Interviewer: The target is a Mor transcription activator domain-containing protein from Desulfovibrio vulgaris, possibly just one domain of it.

Its sequence is: MMAYRNAAAVLPQHLLEEIQKHVDGAFLYIPRRQEQRRRWGENSPAREEMMRRDAAIVADYLEGERVRSLSERYHLSDKAIYRIIANRK

The starting antibody Fv is: VH: EVQLVESGGGLVQPGGSLRLSCAASGFTFRSYVIHWVRQAPGKGLEWVARIGRLRGTTRYADSVKGRFTISADTSKNTAYLQMNSLRAEDTAVYYCARSPMSLDYPGGVIDYWGQGTLVTVSS VL: DIQMTQSPSSLSASVGDRVTITCRASQDVSDDRYNDLAWYQQKPGKAPKLLIYWADKLQSGVPSRFSGSGSGTDFTLTISSLQPEDFATYYCQQYESVPYTFGQGTKVEIK

Where is the site?

Designer: It covers a helix ending at Glu63, the loop from Gly64 to Arg66, and the largely helical region running on to Lys89. Target residues have no prefix, while H: and L: mark the antibody's heavy and light chains, each numbered sequentially. All structures and binding effects here are computed predictions, with no experimental measurement behind them. Each variant is compared with the reference, the best design so far.

Interviewer: What happens with H:Arg53 to Gly, L:Arg33 to Val, L:Tyr34 to His and L:Glu96 to His?

Designer: The predicted effect is strongly negative. The original residues give a backbone hydrogen bond to Glu63 and pack against Tyr82 and Arg68. The variant cannot be placed reliably, so its contacts are unknown.

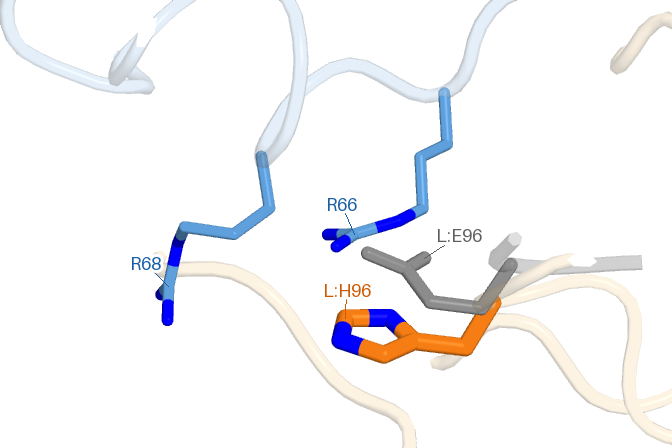
L:Glu96 to His near Arg66 and Arg68, with the old side chain gray, the new one orange and target residues blue. Dashes in these pictures mark polar contacts in a single prediction; the text goes by what most predictions agree on, which may be fewer bonds.

Interviewer: And H:Arg55 to Lys, H:Gly56 to Asp, H:Pro106 to Asn and L:Asp32 to Asn?

Designer: Their predicted effect is also strongly negative, again without a trustworthy binding pose. In the reference, the backbones of H:Arg55 and H:Gly56 hydrogen-bond to Glu63. An aspartate there might repel that glutamate, though this is conjecture.

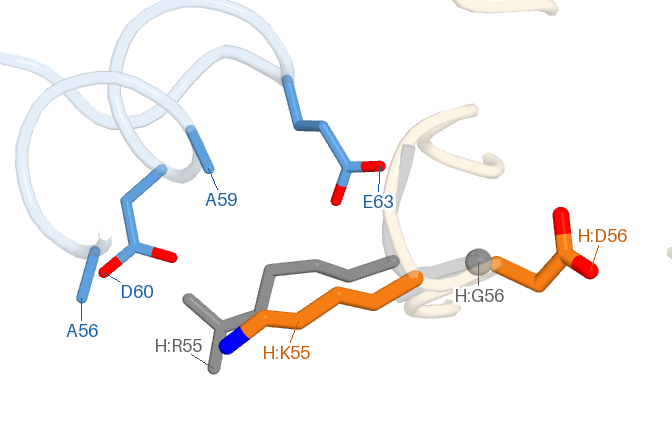
H:Arg55 to Lys and H:Gly56 to Asp, overlaid on the reference pose near Ala59, Asp60 and Glu63.

Interviewer: What about L:Tyr95 to Phe alone?

Designer: The predicted effect is positive, making this the reference. Either ring only grazes Arg66, so local contacts don't explain the gain. Elsewhere, L:Asp36 forms a salt bridge with Arg66 and H:Arg50 hydrogen-bonds to the Gly64 backbone. These may outweigh L:Asp32 now lying near the like-charged Asp78.

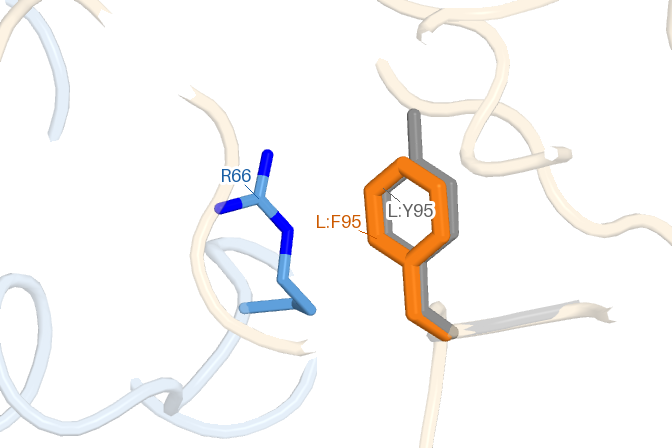
L:Tyr95 to Phe beside Arg66.

Interviewer: How do H:Val33 to Leu, H:Arg55 to Lys, H:Pro106 to Glu and L:Arg33 to Val fare?

Designer: They have a negative predicted effect. The lysine keeps the salt bridge to Asp60 but leaves Ala59. The leucine and valine preserve packing on Glu63 and Tyr82 respectively, and the glutamate merely brushes the target. H:Arg50 loses its bond to the Glu63 backbone and L:Asp28 its salt bridge to Arg68, which may contribute.

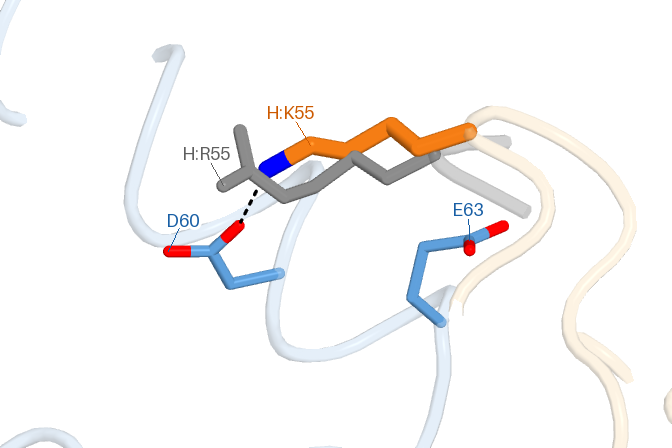
H:Arg55 to Lys near Asp60 and Glu63, with the old binder overlaid on the new pose.

Interviewer: And H:Met101 to Val by itself?

Designer: The predicted effect is negative. Valine still rests against Leu62 and also touches Glu63, so no lost contact accounts for the result.

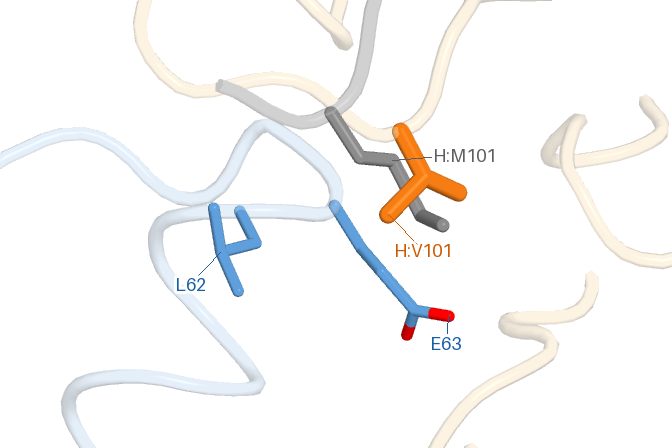
H:Met101 to Val beside Leu62 and Glu63.

Interviewer: What do H:Arg53 to Gly, L:Arg33 to Val, L:Tyr34 to His and L:Glu96 to His do on this reference?

Designer: Once more, the predicted effect is strongly negative. Tyr82 keeps its partners, even gaining a hydrogen bond from L:His34. But L:His96 only packs against Arg68, where glutamate now makes a salt bridge. H:Gly53 gives up the bond to Glu63, and neighbouring H:Leu54 stops packing on that helix, perhaps because glycine loosens the loop.

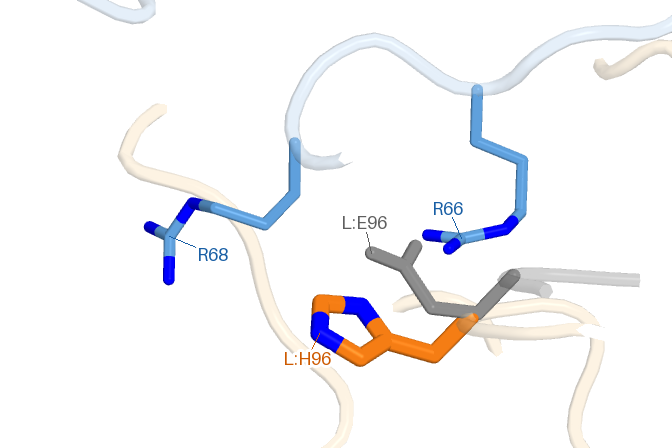
L:Glu96 to His near Arg66 and Arg68.

Interviewer: Take H:Leu54 to Ile, L:Ser30 to Ile, L:Asp36 to Pro and L:Glu96 to Pro.

Designer: Together they give a negative predicted effect. H:Ile54 keeps most of leucine's contacts, but L:Ile30 loses the backbone bond to Arg68, and the prolines remove salt bridges to Arg66 and Arg68. Leaving those arginines without their acidic partners is a plausible cost.

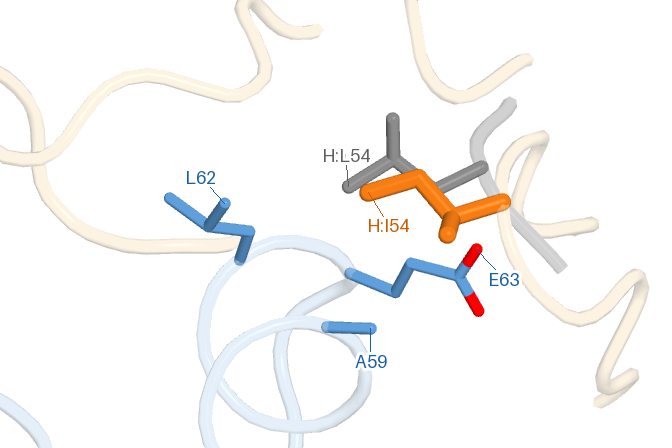
H:Leu54 to Ile beside Ala59, Leu62 and Glu63.

Interviewer: What about H:Gly52 to Phe, H:Gly56 to Trp, H:Arg59 to Thr and H:Asp104 to Tyr?

Designer: The predicted effect is strongly negative, and no dependable pose emerges. Large rings may not fit where glycines lie next to Glu63. The other two substitutions remove the charges that pair with Glu65 and Lys89.

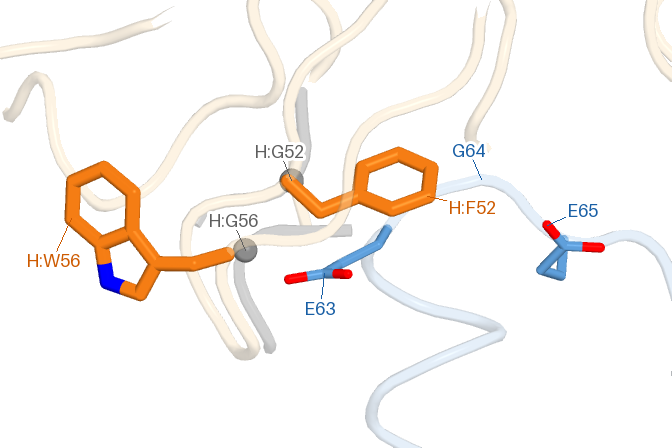
H:Gly52 to Phe and H:Gly56 to Trp, overlaid on the reference pose near Glu63, Gly64 and Glu65.

Interviewer: And H:Arg55 to Pro, H:Gly108 to Phe, L:Asp31 to Ala and L:Tyr34 to Arg?

Designer: Here the predicted effect is negative. The binder shifts, and although H:Phe108 packs against Glu63 and Gly64, H:Pro55 loses arginine's hold on Ala59, Asp60 and Glu63. Both light-chain positions leave Tyr82 for Arg66, where L:Arg34 brings two positive charges together, probably unfavorably.

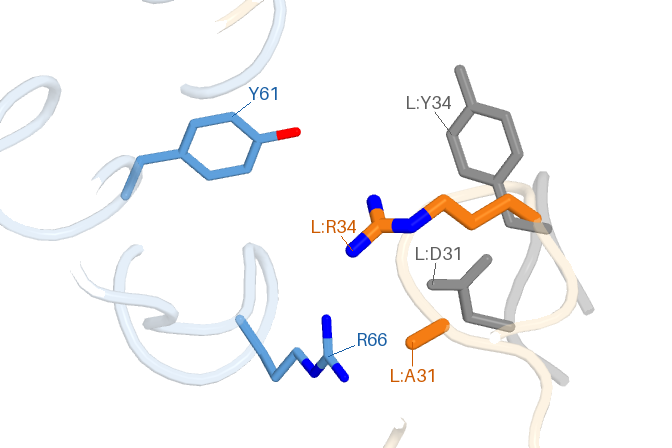
L:Asp31 to Ala and L:Tyr34 to Arg near Tyr61 and Arg66, with the old binder overlaid on the new pose.

Interviewer: What does L:Asp36 to Leu do alone?

Designer: Its predicted effect is negative. Leucine still packs against Arg66 but cannot form the salt bridge, and L:Asp28 and L:Ser30 lose interactions with Arg68. This single substitution suggests that the acid matters, both for pairing with Arg66 and perhaps for positioning its loop.

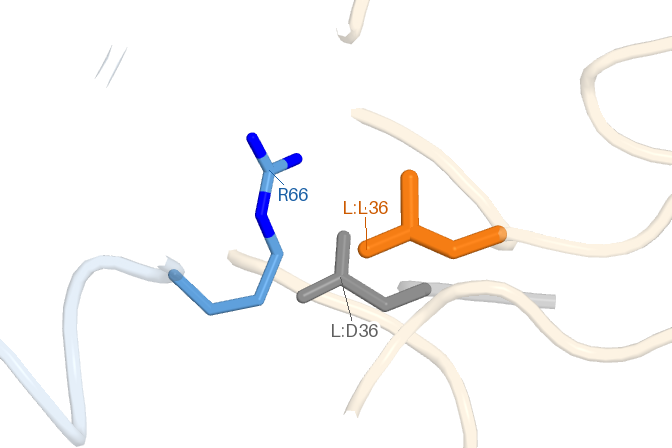
L:Asp36 to Leu beside Arg66.

Interviewer: How about L:Asp32 to Ser, L:Arg33 to Tyr, L:Phe95 to Tyr and L:Glu96 to Asp?

Designer: The combination has a positive predicted effect and becomes the reference. Serine replaces a like-charge encounter with Asp78 by hydrogen bonds, and packs against Lys79. L:Tyr33 covers Lys79 as well as Tyr82. The restored L:Tyr95 makes a backbone hydrogen bond to Arg66, and L:Asp96 keeps the Arg68 salt bridge. Relieving repulsion probably helps, but no substitution can be credited individually.

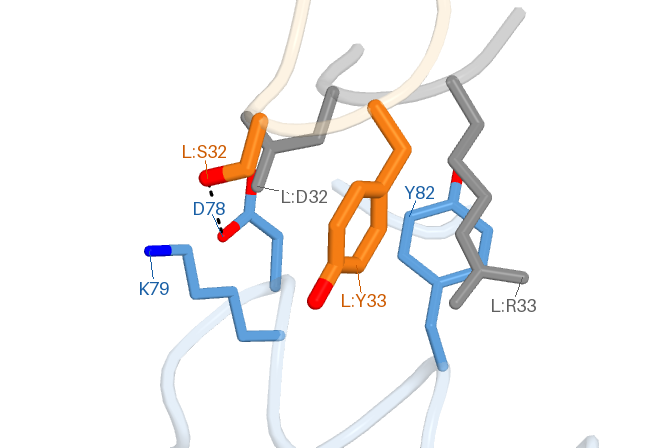
L:Asp32 to Ser and L:Arg33 to Tyr beside Asp78, Lys79 and Tyr82.

Interviewer: What follows from H:Arg55 to Tyr, H:Leu103 to Phe, L:Ser30 to Asn and L:Ser32 to Asp?

Designer: A strongly negative predicted effect. Tyrosine forfeits the Asp60 salt bridge, and asparagine the backbone bond to Arg68. H:Phe103 reaches Val58 but loses Arg88 and a backbone bond to Lys89. L:Asp32 gains a salt bridge to Arg68, yet puts negative charge beside Asp78 again.

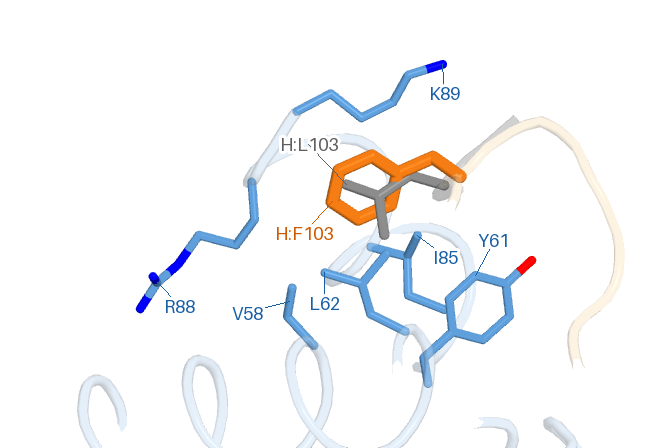
H:Leu103 to Phe among Val58, Tyr61, Leu62, Ile85, Arg88 and Lys89.

Interviewer: And H:Arg53 to Leu, H:Pro100 to Ala, H:Met101 to Val and L:Tyr100 to Phe?

Designer: This variant's predicted effect is positive, so it takes over as the reference. H:Leu53 keeps the backbone bond to Glu63, and H:Val101 stays on Leu62. L:Phe100 loses the hydrogen bond to Gly64 but still packs against Arg66. Position H:100 makes no lasting contact, yet nearby H:Ser102 and H:Gly107 gain backbone bonds to Tyr61 and Arg66, so removing proline may let the loop settle differently. Since H:Met101 to Val is unfavorable alone, either its context matters or the other substitutions outweigh it.

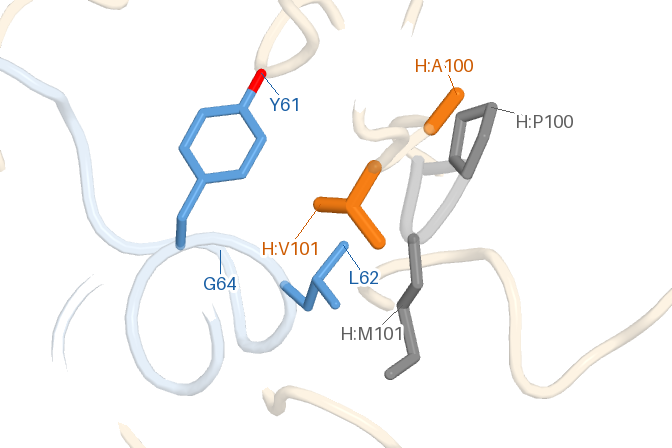
H:Met101 to Val and H:Pro100 to Ala near Tyr61, Leu62 and Gly64.

Interviewer: What about H:Leu54 to Pro, H:Gly56 to Asp, L:Ser30 to Gln and L:Tyr34 to Trp?

Designer: The predicted effect is strongly negative. Glutamine and tryptophan retain the contacts with Arg68 and Tyr82, but both heavy-chain positions lose their backbone bonds to Glu63. Proline has no amide hydrogen to donate, and aspartate may repel the glutamate. A new salt bridge from H:Arg55 to Glu63 apparently cannot compensate.

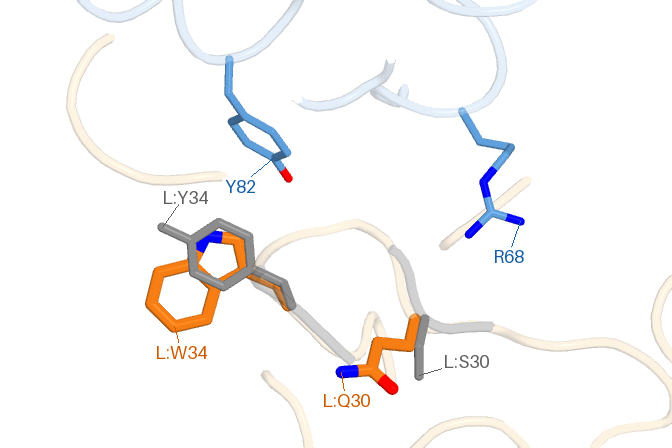
L:Ser30 to Gln and L:Tyr34 to Trp beside Arg68 and Tyr82.

Interviewer: And H:Arg55 to Lys, L:Ser30 to Asp, L:Ser32 to Asp and L:Tyr34 to His?

Designer: For these, the predicted effect is strongly negative. Lysine holds Asp60 but leaves Ala59, and L:Asp30 keeps its backbone bond to Arg68. Histidine swaps packing on Tyr82 for a hydrogen bond. L:Asp32 trades serine's hydrogen bonds to Asp78 for likely repulsion, and loses Lys79.

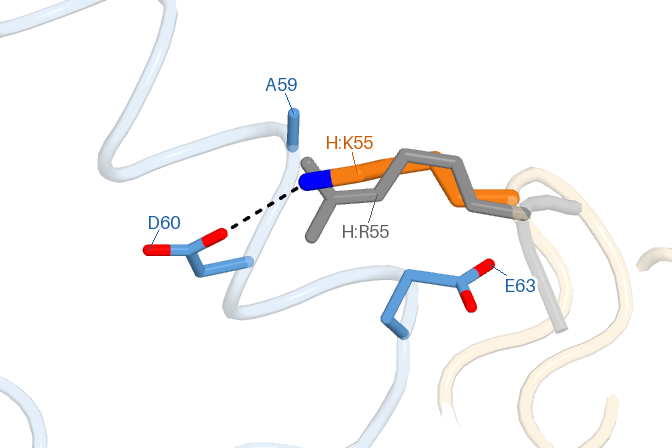
H:Arg55 to Lys beside Ala59, Asp60 and Glu63.

Interviewer: How do L:Tyr33 to Val, L:Tyr34 to His, L:Asp96 to Phe and L:Pro99 to Ala fare?

Designer: They produce a negative predicted effect. Valine and histidine both touch Tyr82, but the smaller valine misses Lys79. Position L:99 stays out of contact. Phenylalanine packs against Arg68 without a salt bridge, and L:Asp28 and L:Ser30 lose their backbone bonds to it, so a looser hold on Arg68 may contribute.

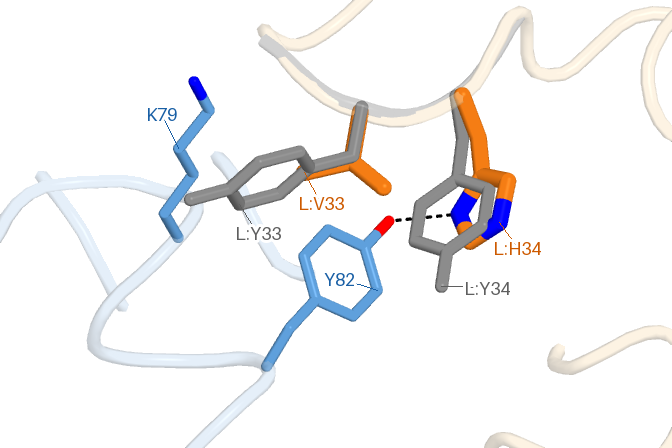
L:Tyr33 to Val and L:Tyr34 to His near Lys79 and Tyr82, with the old binder overlaid on the new pose.

Interviewer: Which design is best overall?

Designer: The one carrying H:Leu53, H:Ala100, H:Val101, L:Ser32, L:Tyr33, L:Asp96 and L:Phe100, with L:Tyr95 as it began. Its predicted binding is far better than the start's, though confidence in the modelled interface is only moderate.

Its sequence is: VH: EVQLVESGGGLVQPGGSLRLSCAASGFTFRSYVIHWVRQAPGKGLEWVARIGLLRGTTRYADSVKGRFTISADTSKNTAYLQMNSLRAEDTAVYYCARSAVSLDYPGGVIDYWGQGTLVTVSS VL: DIQMTQSPSSLSASVGDRVTITCRASQDVSDSYYNDLAWYQQKPGKAPKLLIYWADKLQSGVPSRFSGSGSGTDFTLTISSLQPEDFATYYCQQYDSVPFTFGQGTKVEIK

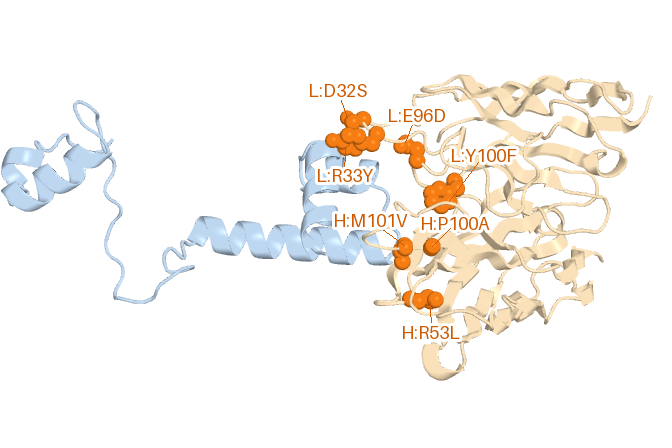
The final complex, with the target pale blue, the binder pale orange and side chains that differ from the start as orange spheres.

Interviewer: So what does this target want from a binder?

Designer: The predictions favor a loop from H:53 to H:57 that surrounds Glu63 with backbone hydrogen bonds, keeping glycine at H:56. They favor matched charges: H:Arg55 for Asp60, H:Arg50 and H:Arg59 for Glu65, H:Asp104 for Lys89, and acids at L:36 and L:96 for Arg66 and Arg68. Aliphatic side chains at H:101 and H:103 cover Leu62, with H:Leu103 also reaching Ile85. Tyrosines at L:33 and L:34 suit Tyr82, and a small, neutral serine at L:32 suits Asp78.

They disfavor glycine at H:53, proline at H:54 or H:55, bulk or acid at H:56, acid at L:32, and loss of the acids facing the arginines. Most of these preferences are inferred from grouped substitutions, and the most direct evidence is for keeping L:Asp36.